Student: Which surface of the target, the toxin ParE, does this nanobody cover?

Tutor: It lies across the strand at the start of the toxin chain and the neighboring helices. All structures and outcomes here come from a prediction model, so real binding may differ.

Student: Here is the target: MFIRITPLALVDLQDIKKYIFAELQNQAAAENTLRKIIAAYKKLADVPFLGSSLATKIDVPTDYRFLISGAYLIFYKIEDRYISISRIIYGKRDYAKILFGELA

And the starting nanobody: QVQLQESGGGLVQAGGSLRLSCAASGHDIRNFVMGWFRQAPGKEREFVGAIIVAISLTSYADSVKDRFTISRDNAKNTVYLEMNNLKPEDTAVYYCAAERGYAGLELRPERVDYWGQGTQVTVSS

Predicted structure:
């Protein structure tokens, strides 16, 4: 299976890079974090079910799965012919709100 | 539809430097993994390097690591390949490539969505 990153997940990577650079003043450390995240989800091409089901963690019906890379959660879905990297979120954030929003 | 236009090729002596440009039209390069391949006479097309444009994250083939640098200018919608310490074995037609998938740090020829027409680089000894 091949991997697609969503526009929102790409913005998440940009934000992670900016945040780490601001905190550490070290471009290499920010880039290394991004390389680890990419290396982690690249494995899904061969092992789509490597991550955990989010449905076992929260009380919301969902087909999201996730991987852990350091302090970050990589949320993805298995589509018909590809894996969609949907969001990449710092693990201490309210990712359920980020993924599902507030019920309208 | 995306069109890629390479420029900056030419003849250079061994040890010299050259910068290739790949100007894109039709789409914002930030939506792509972009990069470079090269093909020497009688050889298969080989990966040189790539950039995930949106985050400016690069990777390179081992044969060119530390000698070649990929960069971008989002305002000009252009990606560059700066080649330093050039060797006769770097002689090839260099192709710009773009892939929409954002899957990783290297391009594969079968997954490339758009190719440029190529630009010749010749390194004399």
């Amino acid at each position: 299976m091949f991997i697609r990153i969503t526009p929102l997940a790409l913005v998440d990577l940009q934000d992670i890079k900016k945040y780490i650079f601001a905190e550490l003043q070290n471009q290499a450390a920010a880039e290394n974090t991004l390389r680890k995240i990419i290396a982690a989800y690249k494995k899904l091409a061969d092992v789509p079910f490597l991550g955990s089901s989010l449905a076992t963690k929260i009380d919301v019906p969902t087909d999201y799965r996730f991987l852990i890379s350091g302090a970050y959660l990589i949320f993805y879905k298995i589509e018909d012919r590809y894996i969609s990297i949907s969001r990449i979120i710092y693990g201490k954030r309210d990712y359920a709100k980020i993924l599902f929003g507030e019920l309208a | 539809q995306v069109q890629l236009q390479e420029s900056g090729g030419g003849l250079v002596q061994a040890g010299g430097s050259l910068r290739l440009s790949c100007a894109a039209s039709g789409h914002d390069i930030r939506n792509f993994v972009m990069g470079w391949f090269r093909q020497a006479p009688g050889k298969e097309r080989e990966f040189v390097g790539a950039i995930i444009v949106a985050i400016s994250l690069t990777s390179y083939a081992d044969s060119v690591k530390d000698r070649f640098t990929i960069s971008r200018d989002n305002a000009k919608n252009t990606v560059y390949l700066e080649m330093n310490n050039l060797k006769p074995e770097d002689t090839a037609v260099y192709y710009c490539a773009a892939e929409r998938g954002y899957a990783g740090l290297e391009l594969r020829p079968e997954r490339v969505d758009y190719w440029g027409q190529g630009t010749q680089v010749t390194v004399s000894s």

Numbering runs sequentially along each chain, with no antibody scheme. How do the two meet?

Tutor: In the binder's CDR2, Ala54, Ile55 and Leu57 rest against the target helices, while the loop's backbone hydrogen-bonds to target Gln14, Lys17 and Arg35. In CDR3, Gly101 pairs backbone to backbone with target Ile5, and Glu106 forms a salt bridge with target Lys42.

Student: What does Asp28→Asn in the binder's CDR1 do?

Tutor: The design ranks about the same. Neither residue keeps contact with the target, so removing this charge seems to matter little, although the Glu106 salt bridge disappears elsewhere. The starting design remains the current lead.

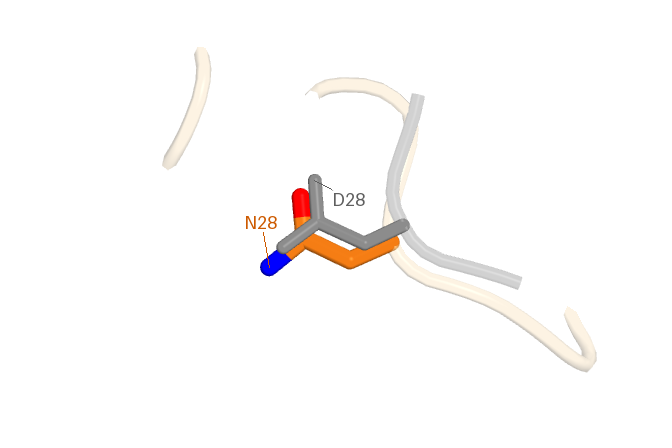
Asp28→Asn, with no target residue near enough to draw; close-ups show old side chains in gray, new ones in orange and target residues in blue. In every panel, a dashed line is a polar contact in that particular model; a bond that most other predictions lack is treated as absent in the text.

Student: And Ile52→Val in CDR2 with Gly101→Ile in CDR3?

Tutor: That ranks worse. Valine loses Ile52's light touch on target Leu10 and Ile38. Ile101 reaches Leu10, but glycine's backbone bond to target Ile5 is gone. The binder also settles differently, bringing Leu105 against target Ile38 and taking Ile55 off target Leu34. Either replacement could be responsible.

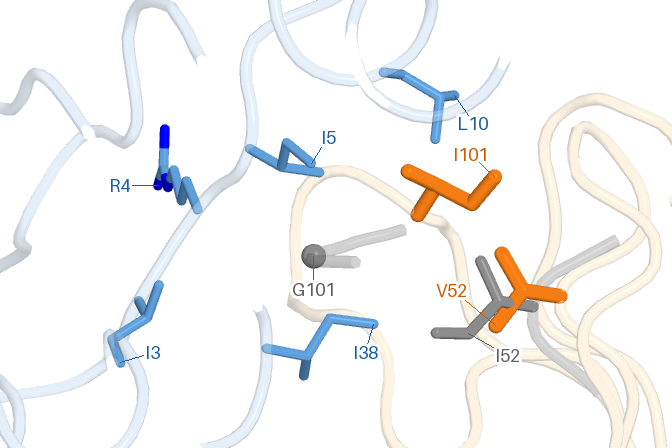
Ile52→Val and Gly101→Ile, with target Ile3, Arg4, Ile5, Leu10 and Ile38.

Student: How about Arg100→Lys in CDR3?

Tutor: Predicted affinity is higher. Arg100 has no lasting contact, whereas the backbone of Lys100 hydrogen-bonds to target Arg4. The charge is unchanged, so the slimmer side chain may simply let the loop sit better beside the strand. This becomes the current lead.

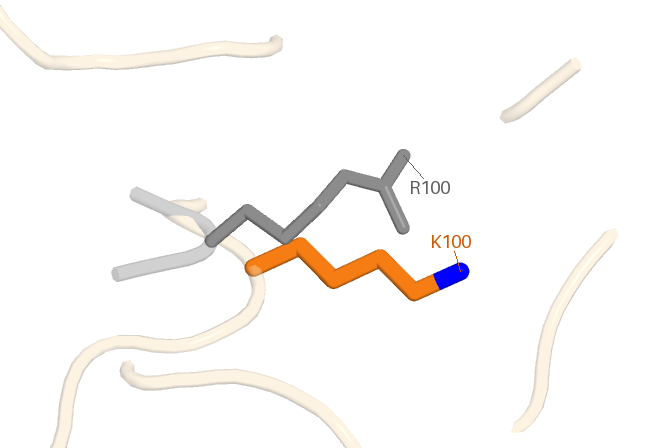
Arg100→Lys, with no target residue close enough to show.

Student: What about Tyr102→Phe with Ala103→Gly, further along that loop?

Tutor: The pair comes out far behind in the prediction. Tyr102 only grazes target Ile3 and Ile5, and phenylalanine lies more fully against Ile5 and Leu10. But Ala103's contact with Ile5 and its backbone bond to target Tyr41 give way to faint touches. Glycine may loosen the loop here, though the replacements aren't separated.

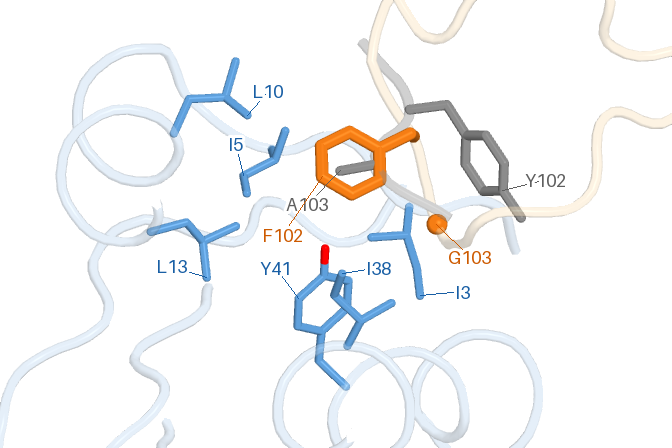
Tyr102→Phe and Ala103→Gly, the old binder laid onto the new pose, near target Ile3, Ile5, Leu10 and Tyr41.

Student: Suppose Tyr102→Phe comes with Lys100→Gly.

Tutor: It ranks lower than the current lead. Phe102 again meets target Ile5 and Leu10, but the backbone bonds from position 100 to Arg4 and from Gly101 to Ile5 are lost, and Ala103 moves from Ile5 to Ile3. The extra hydrophobic contact may not make up for a looser hold on the strand.

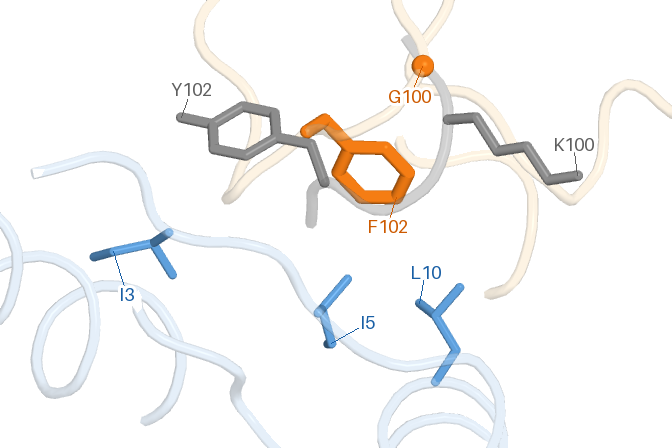
Lys100→Gly and Tyr102→Phe, with target Ile3, Ile5 and Leu10.

Student: What happens with Leu57→Ala in CDR2 and Arg111→Leu in CDR3?

Tutor: The design ranks far worse, and the model cannot place it reliably. In the current lead, Leu57 lies against target Glu31 and Arg35, whose long side chains offer nonpolar stems, and Arg111 leans on target Phe2. Shorter residues could give up both supports, but their contacts are unknown.

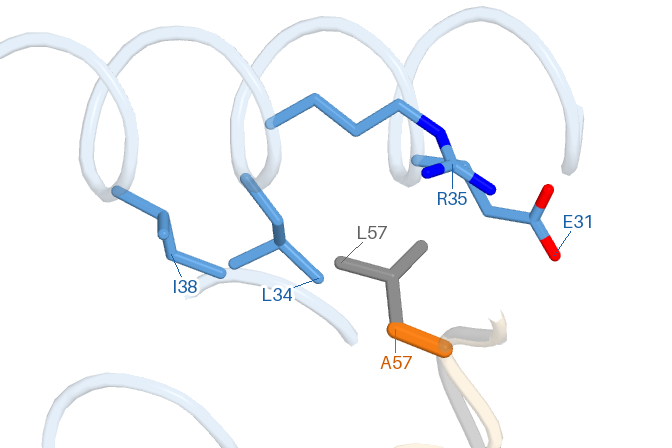
Leu57→Ala, the variant laid onto the earlier pose, with target Glu31, Leu34, Arg35 and Ile38.

Student: And Leu57→Pro with Ala103→Thr?

Tutor: Predicted affinity is much lower, again without a trustworthy binding arrangement. Proline constrains the backbone beside Thr58, which bonds to target Arg35, and branched threonine may crowd alanine's place by target Ile5 and Tyr41. Both explanations are conjecture.

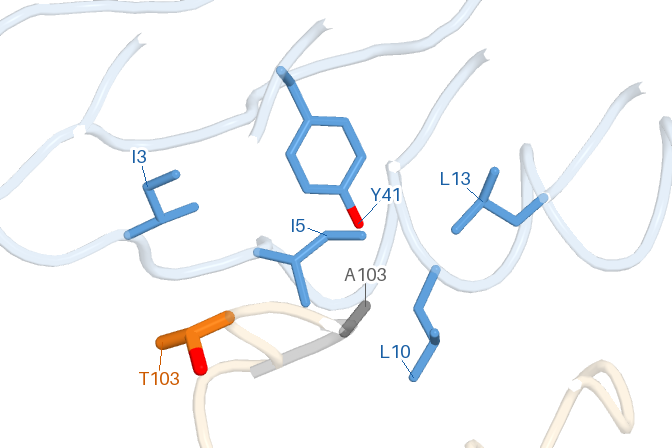
Ala103→Thr, the variant laid onto the earlier pose, near target Ile3, Ile5 and Tyr41.

Student: How does Ile52→Val fare with Arg111→Val?

Tutor: It falls far behind in the prediction. Val52 is again out of contact, and Val111 only brushes target Phe2, suggesting that arginine's reach matters. Tyr102 gains contact with target Ile5, but Ala103 loses Ile5 and its bond to Tyr41, and Ala54 no longer nestles against target Gln14.

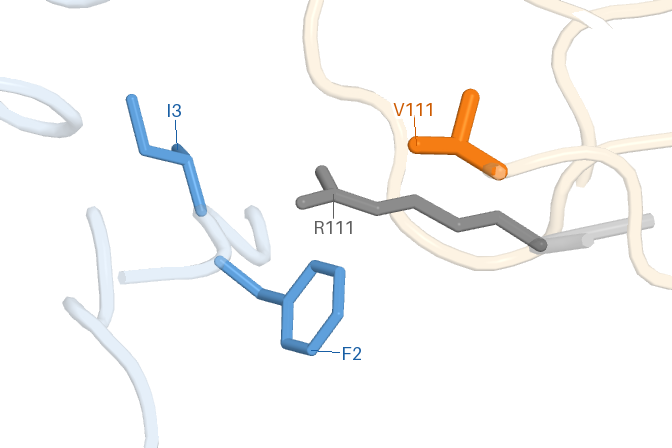
Arg111→Val, with target Phe2 and Ile3.

Student: What of Tyr102→His with Gly104→Ala, both in CDR3?

Tutor: That ranks much lower. Histidine hydrogen-bonds to the backbone of target Ile3, while Ala104 keeps glycine's slight contact with target Ile38 but not with Tyr41. A polar ring may suit this hydrophobic patch poorly, or the loop may need glycine's flexibility.

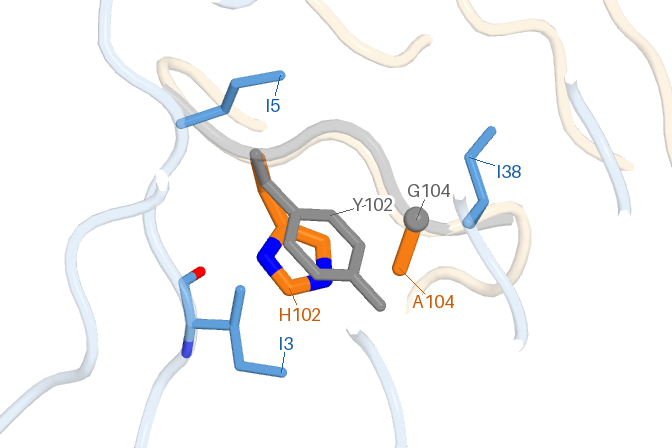
Tyr102→His and Gly104→Ala, with target Ile3, Ile5 and Ile38.

Student: What does Tyr102→Phe do alone?

Tutor: Predicted affinity drops far below the current lead's. Without the hydroxyl, the ring sits more closely against target Ile3 and Ile5. That looks chemically suitable, so the contacts don't explain the loss.

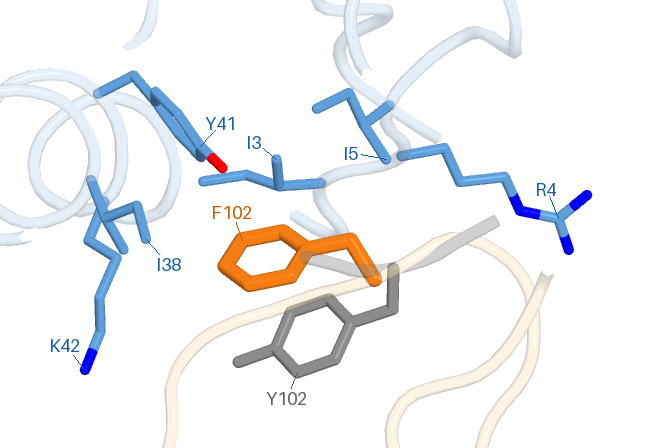
Tyr102→Phe, with target residues including Ile3, Arg4 and Ile5.

Student: And Ala103→Thr with Asp113→Tyr, near the end of CDR3?

Tutor: This design ranks far worse. Position 113 stays clear of the target either way. Thr103 contacts target Ile3 but loses alanine's contact with Ile5 and the bond to Tyr41. Both designs with threonine here fare badly, hinting at limited room, though each carries another replacement.

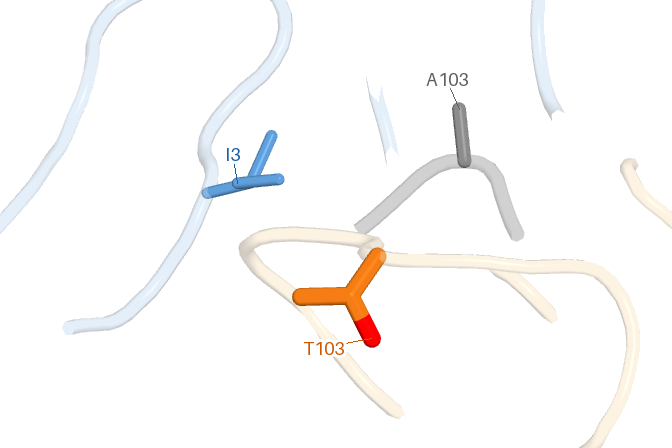
Ala103→Thr, the old binder laid onto the new pose, with target Ile3.

Student: What about Glu106→Val in CDR3?

Tutor: It comes out far behind in the prediction. In the current lead, Glu106 only skims target Lys42, and valine makes no lasting contact. A negative charge near that lysine may help even without a salt bridge, or branched valine may distort the loop.

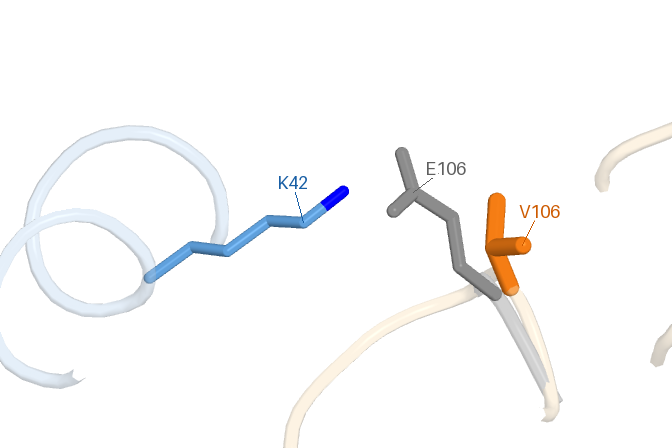
Glu106→Val, with target Lys42.

Student: How does Val33→Leu in CDR1 do with Tyr102→Phe?

Tutor: Predicted affinity is higher, making this the current lead. Phe102 lies against target Ile5 and Leu10 and takes over the backbone pairing with Ile5 from Gly101, while Ala103 shifts from Ile5 to Ile3. Position 33 has no stable target contact before or after. Yet Tyr102→Phe alone ranks far worse, so leucine makes the difference, perhaps by supporting CDR3 from within the binder.

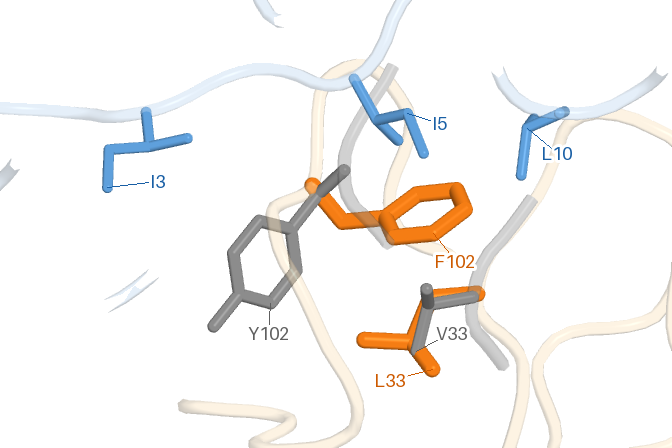
Val33→Leu and Tyr102→Phe, with target Ile3, Ile5 and Leu10.

Student: What follows from Ser56→Asp in CDR2 and Leu105→Gln in CDR3?

Tutor: The design ranks lower. Asp56, like serine, only brushes target Lys17 and Glu31, and now Gln27 too. Gln105 turns leucine's faint contact with target Arg35 into a hydrogen bond. Exposed bonds compete with water and may earn little, while aspartate could be repelled by Glu31.

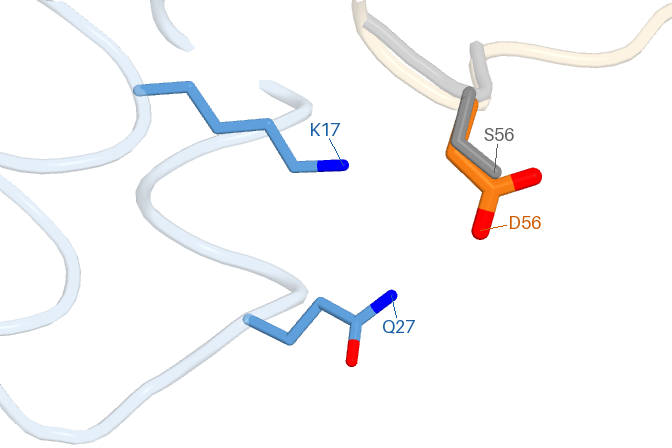
Ser56→Asp, with target Lys17 and Gln27.

Student: And Ile52→Leu with Gly104→Asn?

Tutor: Predicted affinity is much lower. Leu52 still grazes target Ile38 but misses Leu10, and Asn104 rests against target Lys42 instead of brushing Ile38. The backbone bonds from Phe102 to Ile5 and from Ala103 to Tyr41 both vanish. A side chain at 104 may reshape the loop, although Leu52 could contribute.

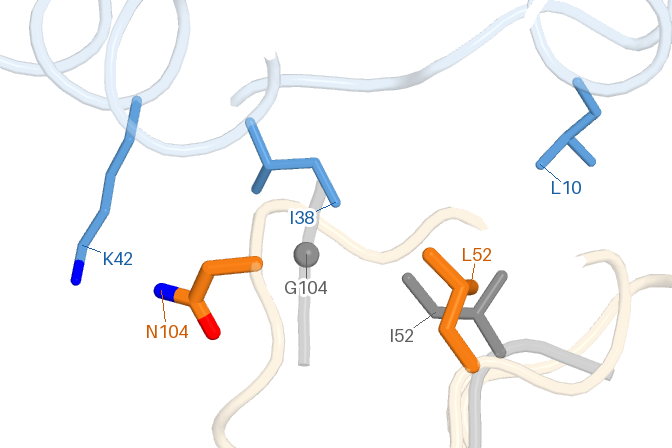
Ile52→Leu and Gly104→Asn, with target Leu10, Ile38 and Lys42.

Student: What about Asp28→Thr with Ala103→Gly?

Tutor: This comes out ahead in the prediction and becomes the current lead. Gly103 keeps the bond to target Tyr41 and trades alanine's side-chain contact with Ile3 for backbone pairing with it. Thr28 stays off the target, but nearby Asn31 now contacts target Leu10. Gly103 and Phe102 rank far worse in the design lacking Leu33 and Thr28, so glycine's fit seems to depend on its surroundings. Neither new replacement can take sole credit.

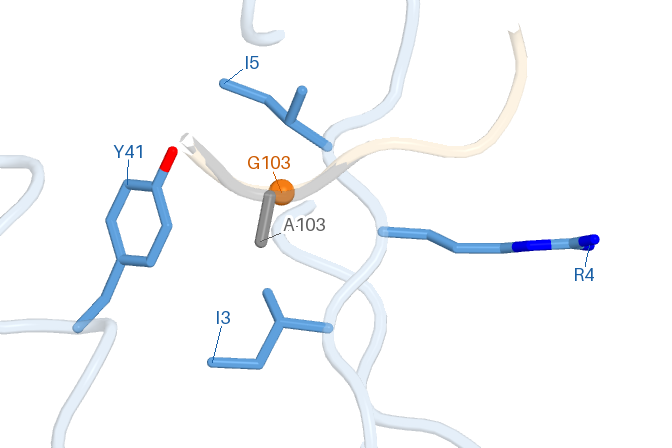
Ala103→Gly, with target Ile3, Arg4, Ile5 and Tyr41.

Student: Which design is best overall?

Tutor: That last one, carrying Asp28→Thr, Val33→Leu, Arg100→Lys, Tyr102→Phe and Ala103→Gly. It ranks far better than the start, with a confidently predicted interface.

Its sequence is: QVQLQESGGGLVQAGGSLRLSCAASGHTIRNFLMGWFRQAPGKEREFVGAIIVAISLTSYADSVKDRFTISRDNAKNTVYLEMNNLKPEDTAVYYCAAEKGFGGLELRPERVDYWGQGTQVTVSS

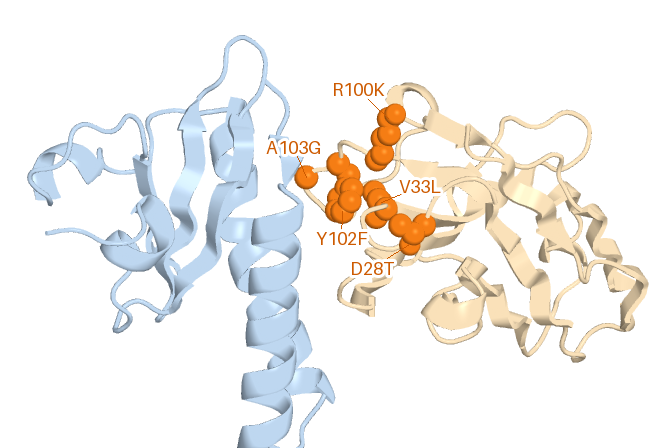
The final complex, with the target pale blue, the binder pale orange and side chains that differ from the start as orange spheres.

Student: So what does this target want from a binder?

Tutor: The predictions favor a CDR3 whose backbone pairs with the target strand at Ile3 and Ile5 and bonds to Tyr41. The best arrangement has lysine at binder position 100, phenylalanine at 102 against target Ile5 and Leu10, and glycine at 103, with leucine at 33. The phenylalanine and glycine are favored only in combination with other replacements. Long Arg111 covers target Phe2.

On the helices, the favored design keeps nonpolar Ala54, Ile55 and Leu57 against target Leu10, Leu13, Leu34 and the neighboring Glu31 and Arg35. CDR2's backbone bonds to Gln14, Lys17 and Arg35, and CDR1 adds Arg30 at Gln14 and Asn31 at Leu10.

The predictions disfavor valine at binder position 106. From paired replacements, they also caution against changing Ile52, shortening Leu57 or Arg111, and adding bulk at 101, 103 or 104, particularly where it costs the loop its backbone bonds to the target.